The target is a DUF3848 domain-containing protein from Fusobacterium.

Target sequence: MSKRKKNLEKVIQQCQKTLDRIDEELTKPEPKLTPYDIEMGNFDEVPRLILKEAKKQIKIMMQVLDKNEYMPDYIYPLIDSYLIDTELCDLLFETESIYKKYT

Starting antibody Fv, numbered sequentially along each chain: VH: QVQLKESGPGLVAPSQSLSITCTVSGFSLEDIAVNWIRQPPGKGLEWLGMIRANGSTSYNSALKSRLSITKDNSKSQVFLKMNSLQTDDTARYYCARRGVDLEDFPLTSYWGQGTLVTVSA VL: DIQMTQTTSSLSASLGDRVTISCRASHDIDDGLNWYQQKPDGTLKLLIYYAEELVSGVPSRFSGSGSGTDYSLTISNLEQEDVATYFCQQIYTSVRTFGGGTKLEIK

Structure prediction before any mutation:
Amino acid sequence: MSKRKKNLEKVIQQCQKTLDRIDEELTKPEPKLTPYDIEMGNFDEVPRLILKEAKKQIKIMMQVLDKNEYMPDYIYPLIDSYLIDTELCDLLFETESIYKKYT
Amino acid sequence: QVQLKESGPGLVAPSQSLSITCTVSGFSLEDIAVNWIRQPPGKGLEWLGMIRANGSTSYNSALKSRLSITKDNSKSQVFLKMNSLQTDDTARYYCARRGVDLEDFPLTSYWGQGTLVTVSA
Amino acid sequence: DIQMTQTTSSLSASLGDRVTISCRASHDIDDGLNWYQQKPDGTLKLLIYYAEELVSGVPSRFSGSGSGTDYSLTISNLEQEDVATYFCQQIYTSVRTFGGGTKLEIK
């Protein structure tokens, strides 16, 4: 197996790990955030709308595996918020980083 | 089933504009980039450009000033426009997308059948 | 844009031969290279992606090699169905460039 194919398998594994973690989070009670709270970054958990969009994008990343054809943007709302020291936020950033590095 | 099909004018006069439509099925243009390639008769393949899921484009530098790629996601259609046609723009024009080889796919690249465009007075 | 050169435009070989088709990039493309087969009827098929990875369903007598700027496609034990034109394509940059093609004929 080539080095390139091994790297792409790492991307798929990372994407799947993050998708599984998003699904786990979506089974929890929905936080009560207004659209204004989301726009202003007034949250300490990743909002459901951001998670659902990230899930959609990560599935596309796994289908394409080429940053020249598909570049995700799900992290930008998270950059403007308070840094949440959570496994989920770390996974979301790490997944985008690994995709860009290895595709 | 992923399918792409080109539809074009067949015959075009020099100096006119070319418009070709790629109609896709089996996938969403909101998710997947579509590429345009042409092949003059008896010659090689020339990549023209692509339009990405988000609508951004990349073009062959030699042809960039004459090319425009757009799409309509709701109609599952991608449009190629090329201005100022000359006889050496005579070619078979293809739309295509890449596949992923990390699952049990028999194919990792999907091409339309192509449409012949002849530029002649 | 990155230029892709296939210096051999045509080659002729016998059934059962082993042939190698070369492709050179003007810049390092870090294994970002595809190989396509175009049959005489015009049908296009991806054979190799990322320089050396065989597409599922492609016969194992096809293989890809190379790195940096120099790449090659090898066809072992040539069969009549291998009569085709072979194109390399770089996918390292957003502007996807093809080589000029190598036409393979069997005597």

Every structure and binding outcome here is a prediction from a computed model, not a measurement.

Trial 1 swaps L to W at heavy 102 (CDR-H3), E to T at light 53 (CDR-L2) and R to K at light 96 (CDR-L3). Introducing these sharply lowers predicted affinity. In the starting design, heavy L102 rests against target K5, L8, I12 and L65, light E53 hydrogen-bonds to target S2, and light R96 forms salt bridges with target D66 and E69. The variant cannot be placed reliably, so blame cannot be assigned. The starting design remains the incumbent.

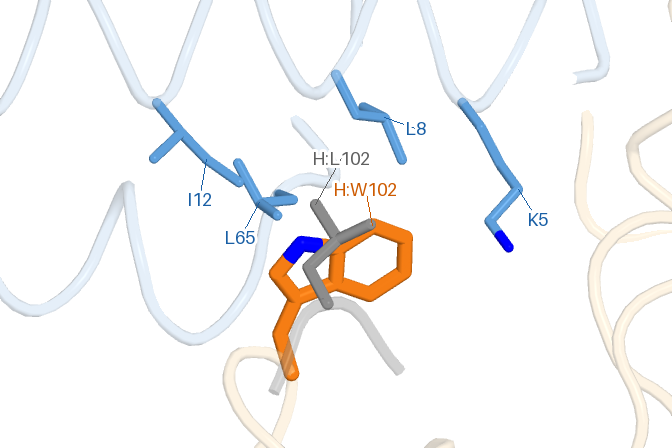
L to W at heavy 102 beside target K5, L8, I12 and L65, with the old side chain gray, the new one orange and target residues blue. Only one of the repeated predictions is pictured each time, with dashes for its possible hydrogen bonds; only those that persist from model to model count as bonds in the text.

Trial 2 swaps D to E at heavy 31 (CDR-H1), A to S at heavy 53 (CDR-H2) and Y to F at light 50 (CDR-L2). Introducing them greatly increases predicted affinity. Heavy E31 keeps the contact with target I60, while heavy S53 only grazes target E69 and Y70, the latter a firmer contact for alanine. Without the hydroxyl, light F50 loses a hydrogen bond to the target L65 backbone but lies against K5 as well as R4 and L8. The credit cannot be divided, and all three swaps enter the incumbent.

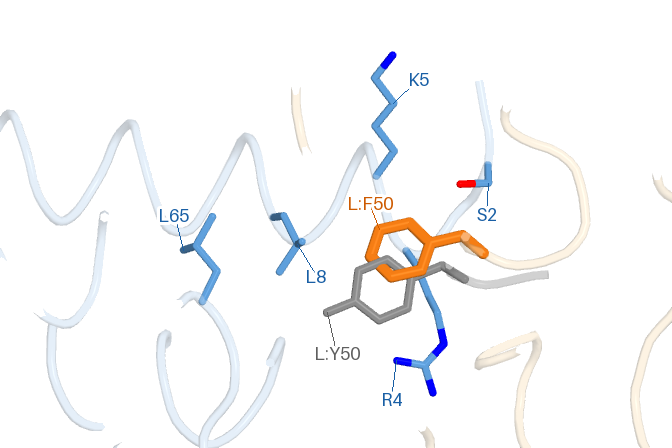
Y to F at light 50, with target S2, R4, K5, L8 and L65.

Trial 3 swaps V to Y at heavy 100 (CDR-H3). This makes predicted binding weaker. Valine fits against target Q63, V64 and L65, whereas tyrosine keeps only L65. The ring is probably too large for this spot, and a new salt bridge from heavy R98 to target E69 does not compensate. The incumbent stays.

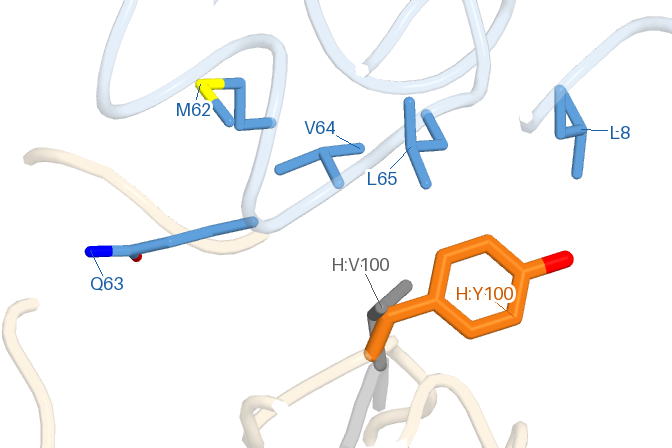
V to Y at heavy 100, with target L8, M62, Q63, V64 and L65.

Trial 4 swaps F to G at heavy 105 (CDR-H3). Once it is introduced, the binder is predicted to be about as tight as before. The ring's contacts with target K5, L8, E9 and I12 vanish. Heavy L102 picks up target K5, and heavy R98 trades its salt bridge with target D66 for a hydrogen bond to the Q63 backbone. The ring seems dispensable, perhaps because the loop readjusts. The incumbent keeps phenylalanine.

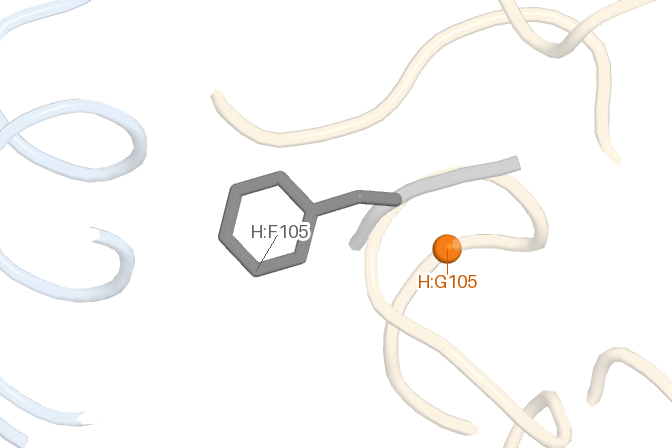
F to G at heavy 105, with the old binder laid onto the new pose and no target residue near enough to draw.

Trial 5 swaps V to I at heavy 100, D to S at light 31 (CDR-L1) and F to M at light 50. If these are made, the binder is expected to bind far worse. In the incumbent, heavy V100 meets target Q63 to L65, light D31 brushes target R4, and light F50 covers target R4, K5 and L8. The variant has no trustworthy pose to explain the drop, and it is set aside.

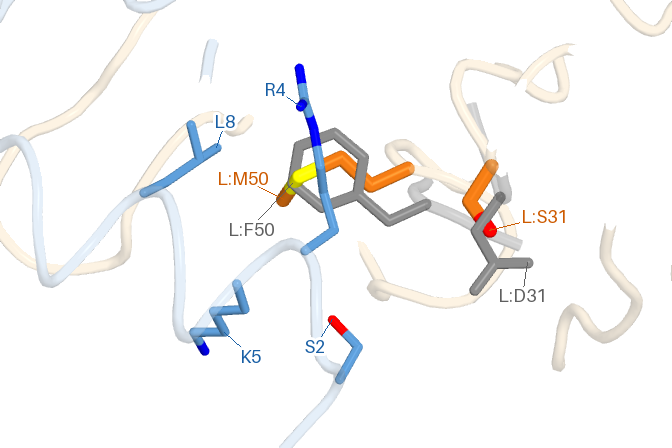
F to M at light 50 and D to S at light 31, with target S2, R4, K5 and L8.

Trial 6 swaps G to D at light 32 (CDR-L1). Here, predicted binding gets better. Glycine hardly reaches target R4, but aspartate forms a salt bridge with it. Light D30 gives up its own bridge to R4, so the gain may reflect a better-placed charge, along with a new contact between heavy R98 and target V64. This becomes the incumbent.

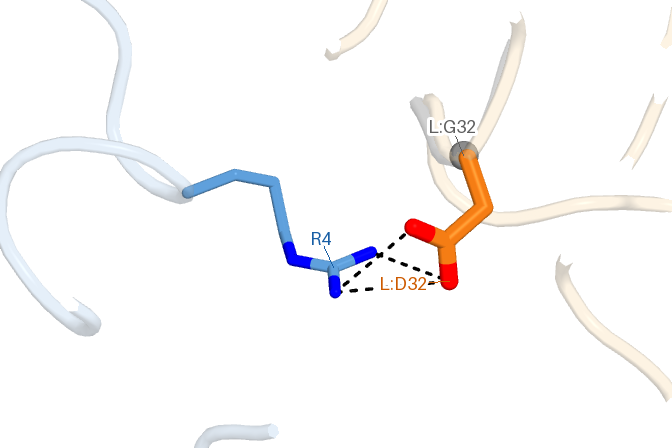
G to D at light 32, with target R4.

Trial 7 swaps F to L at heavy 105, D to N at light 31 and F to M at light 50. Introducing these lowers predicted affinity by a wide margin. Heavy L105 keeps target E9 and I12 but loses K5 and L8. Light N31 moves closer to target R4, and light M50 retains the ring's partners. Since heavy 105 tolerates even glycine, suspicion falls on the light swaps, though neither is isolated. The incumbent stays.

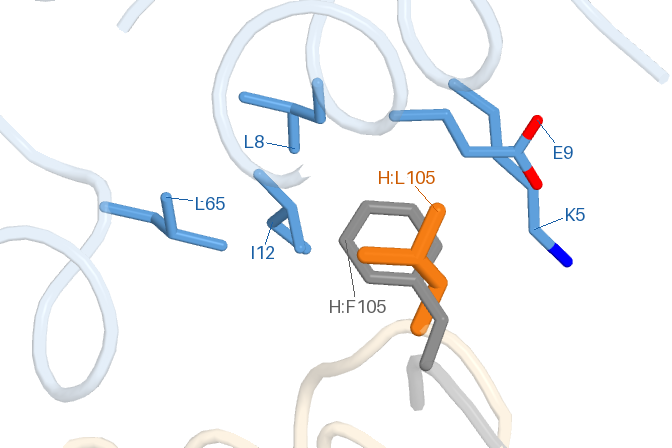
F to L at heavy 105, with target K5, L8, E9, I12 and L65.

Trial 8 swaps L to A at heavy 102, D to E at light 31 and D to F at light 32. Introducing them greatly decreases predicted affinity. Heavy L102 sits against target I12 and M62, while alanine scarcely reaches I12. Light E31 only skims target K3 and R4. Light F32 contacts target R4 and T103 but cannot form a salt bridge, which passes back to light D30. Heavy R98 also loses its hydrogen bonds to the target V64 and L65 backbone. Any of these losses could contribute, and the incumbent holds.

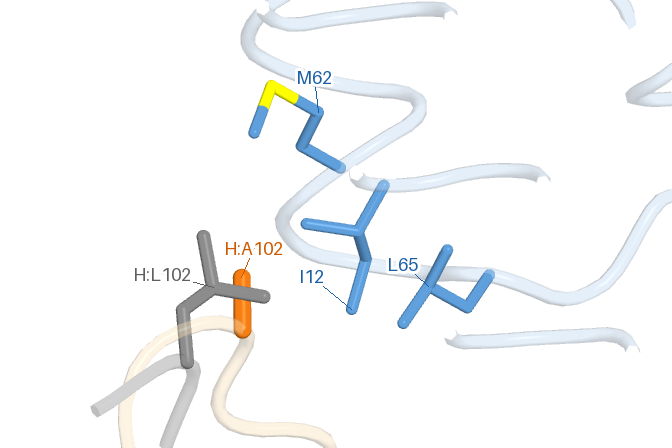
L to A at heavy 102, with target I12, M62 and L65.

Trial 9 swaps A to Y at heavy 33 (CDR-H1), F to A at heavy 105 and Y to H at light 49 (framework). The combination makes predicted binding much weaker, and no dependable pose emerges. In the incumbent, heavy A33 lies against target E69, heavy F105 covers target K5, L8, E9 and I12, and light Y49 grazes target K5. A tyrosine crowding E69 is one untested explanation. Nothing is carried forward.

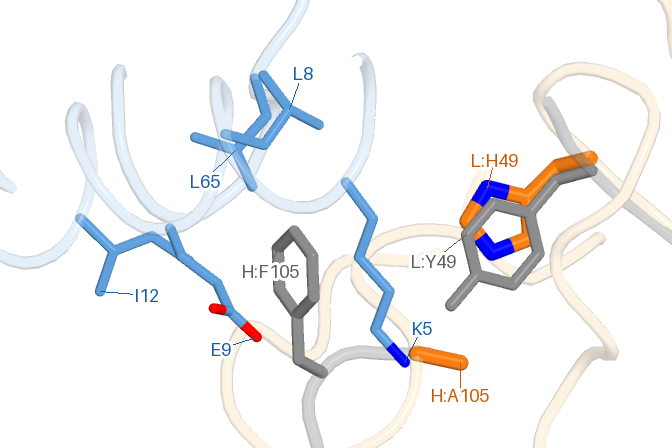
F to A at heavy 105 and Y to H at light 49, laid onto the earlier design's pose, with target K5, L8, E9, I12 and L65.

Trial 10 swaps D to S at light 32, F to R at light 50 and E to T at light 53. Once they are introduced, the binder is predicted to be far weaker. They remove the acids that pair with target R4 and K5, and replace the ring lying against both with a positive charge. Repulsion is plausible, but there is no reliable pose to confirm it. The incumbent stays.

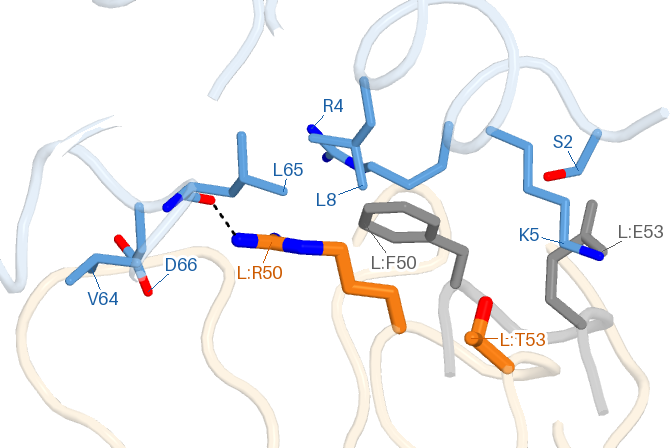
F to R at light 50 and E to T at light 53, with target S2, R4, K5, L8, V64, L65 and D66.

Trial 11 swaps S to G at heavy 53, V to A at heavy 100 and L to R at heavy 102. If these are made, the binder is expected to bind much worse. Heavy G53 loses a faint contact with target Y70. Heavy A100 trades valine's fit against target Q63 to L65 for a backbone hydrogen bond with Q63. Heavy R102 leaves target I12 and M62, a greasy surface ill suited to a charge, and heavy R98 again loses its backbone hydrogen bonds. No swap is isolated, and none is kept.

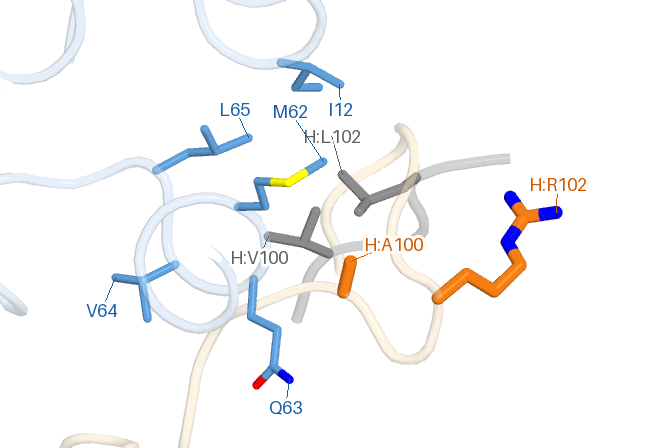
V to A at heavy 100 and L to R at heavy 102, with target I12, M62, Q63, V64 and L65.

Trial 12 swaps D to E at heavy 104 (CDR-H3), F to N at heavy 105 and S to A at light 94 (CDR-L3). With this set, predicted binding gets better. Neither acid at heavy 104 holds a lasting target contact, and heavy N105 only brushes target K5, giving up the ring's broad coverage. Light A94 rests against target N68 where serine made a hydrogen bond. The contacts do not explain the gain. All three swaps join the incumbent.

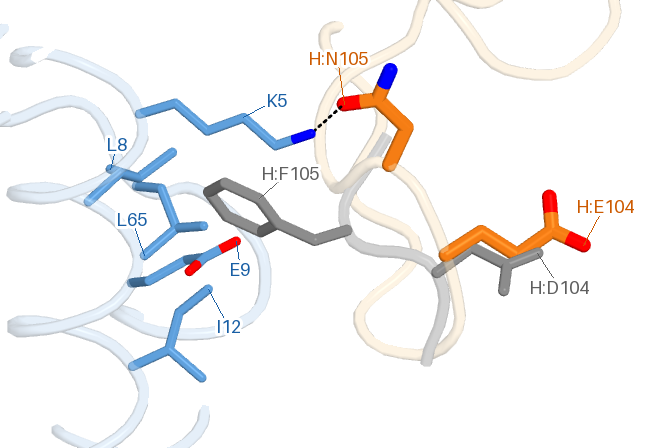
F to N at heavy 105 and D to E at heavy 104, with target K5, L8, E9, I12 and L65.

Trial 13 swaps S to V at heavy 53. Introducing it steeply lowers predicted affinity. Valine presses against target Y70, which serine only grazes, but hydrogen bonds from heavy E31 to target Q63 and from heavy N35 to target E69 disappear. The branched side chain may push the neighboring surfaces out of register. The incumbent keeps serine.

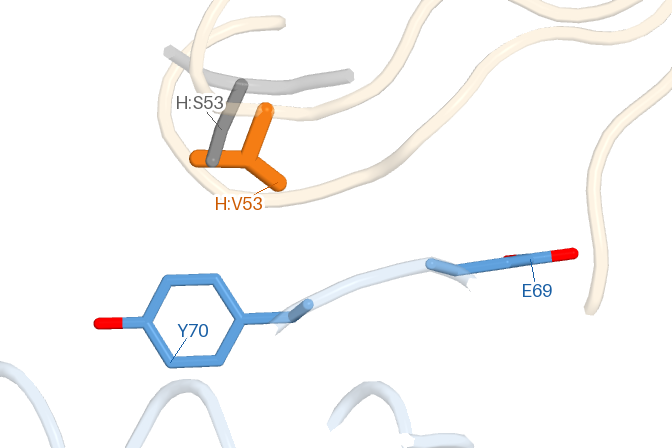
S to V at heavy 53, with target E69 and Y70.

Trial 14 swaps R to M at light 96. Introducing it greatly decreases predicted affinity. Methionine is long but uncharged, and the salt bridges with target D66 and E69 go with nothing in their place. Heavy R98 also loses its hold on the target V64 and L65 backbone, suggesting that light R96 helps seat CDR-H3. The incumbent stays.

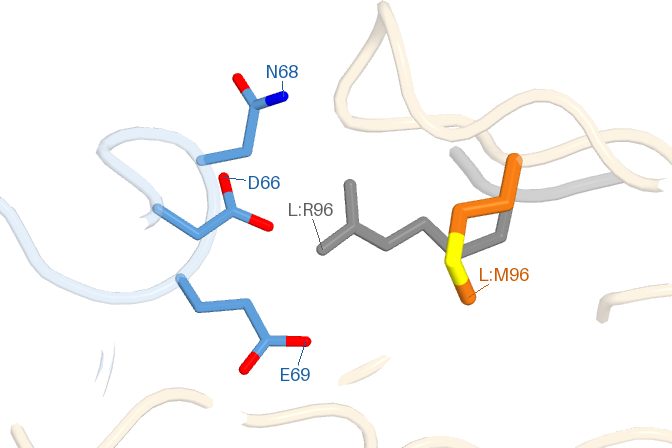
R to M at light 96, with target D66, N68 and E69.

Trial 15 swaps R to N at light 96. This makes predicted binding weaker, though less so than methionine. Asparagine also fails to engage target D66 and E69, and heavy L107 slips off target L8. The backbone hydrogen bonds of heavy R98 survive, which may soften the loss. Polarity alone seems no substitute for arginine's charge and reach, so arginine stays.

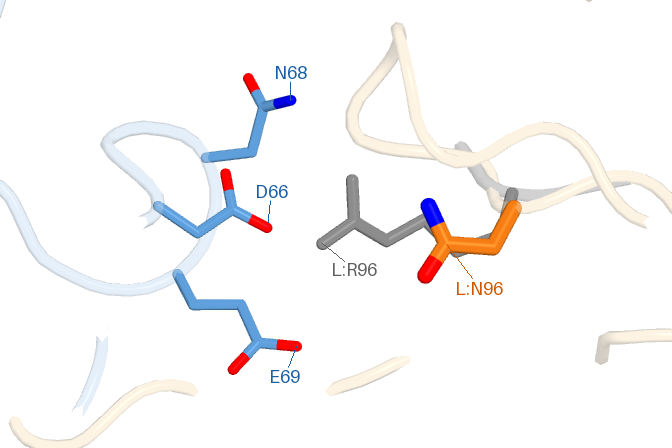
R to N at light 96, with target D66, N68 and E69.

Trial 16 swaps E to D at heavy 31, F to Y at light 50 and V to L at light 95 (CDR-L3). Once they are introduced, the binder is predicted to be much weaker. The shorter heavy D31 keeps target I60 but loses the hydrogen bond to Q63. Light Y50 keeps target R4 and L8 but loses K5. Neither residue at light 95 steadily touches the target. Two swaps undo parts of trial 2, hinting that at least one mattered there. The incumbent holds.

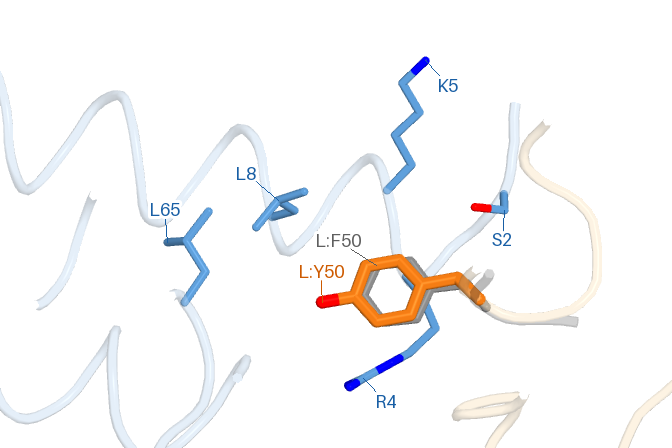
F to Y at light 50, with target S2, R4, K5, L8 and L65.

Trial 17 swaps A to R at heavy 33. If this is made, the binder is expected to bind far worse. Alanine sits against target E69, and although arginine offers the opposite charge, no credible pose results. As with tyrosine in trial 9, the likely trouble is lack of room. The incumbent keeps alanine.

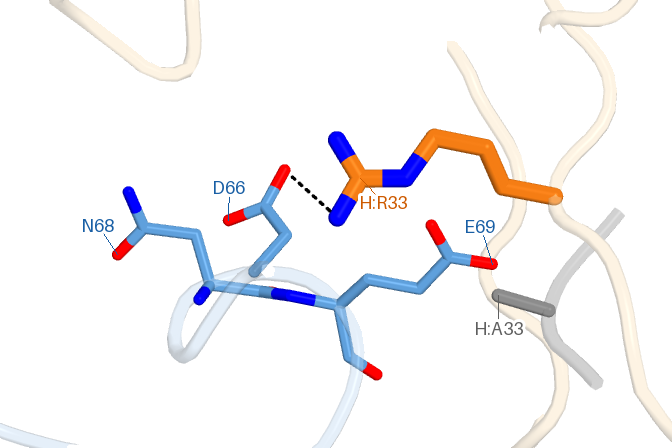
A to R at heavy 33, with target D66, N68 and E69.

Trial 18 swaps D to G at light 32. In this case, predicted binding gets worse. The salt bridge with target R4 fades to a glancing contact, and heavy L107 loses target L8. This mirrors trial 6 and supports the value of an acid here. The incumbent stays.

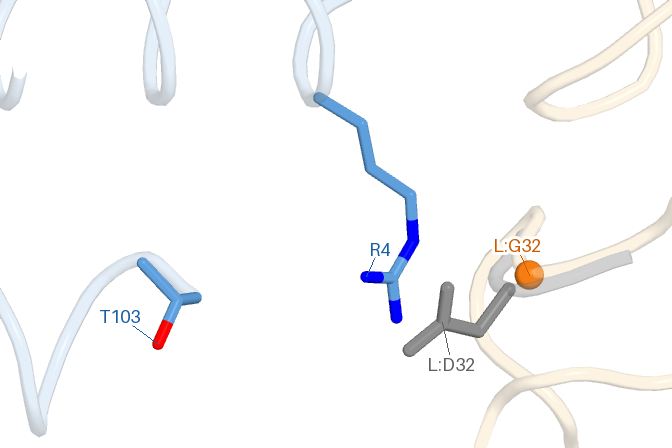
D to G at light 32, with target R4 and T103.

The best design is the incumbent from trial 12, combining the swaps of trials 2, 6 and 12. It has a confidently modelled interface and is predicted to bind far better than the start.

Final design: VH: QVQLKESGPGLVAPSQSLSITCTVSGFSLEEIAVNWIRQPPGKGLEWLGMIRSNGSTSYNSALKSRLSITKDNSKSQVFLKMNSLQTDDTARYYCARRGVDLEENPLTSYWGQGTLVTVSA VL: DIQMTQTTSSLSASLGDRVTISCRASHDIDDDLNWYQQKPDGTLKLLIYFAEELVSGVPSRFSGSGSGTDYSLTISNLEQEDVATYFCQQIYTAVRTFGGGTKLEIK

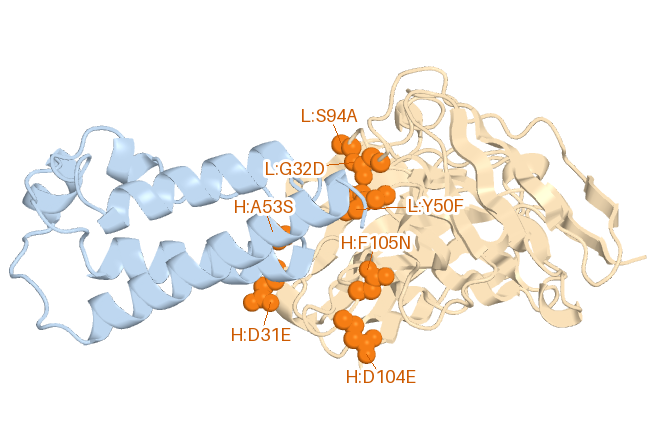
The final complex, with the target pale blue, the binder pale orange and the side chains that differ from the start as orange spheres.

The predictions favor a binder that matches two oppositely charged patches. Target D66 and E69 call for arginines at light 96 and heavy 98, the latter also bonding to the target V64 and L65 backbone. Target R4 and K5 call for acids at light 32 and 53, supported by light D30, with phenylalanine at light 50 lying across R4, K5 and L8. Compact hydrophobic side chains suit the surface nearby: heavy V100 against target Q63 to L65, and heavy L102 against target I12 and M62. Glutamate at heavy 31 reaches target Q63. The clearest evidence, from single swaps, supports light R96, light D32, heavy V100 and small residues at heavy 33 and 53, while the rest comes from grouped swaps or contacts alone.

The predictions disfavor bulk at heavy 33, 53 and 100, neutral replacements for light R96, and removal of the acid at light 32. More contact is not always better: the ring at heavy 105 can go at little predicted cost, while a closer fit to target Y70 from heavy 53 comes with lost hydrogen bonds and much weaker predicted binding.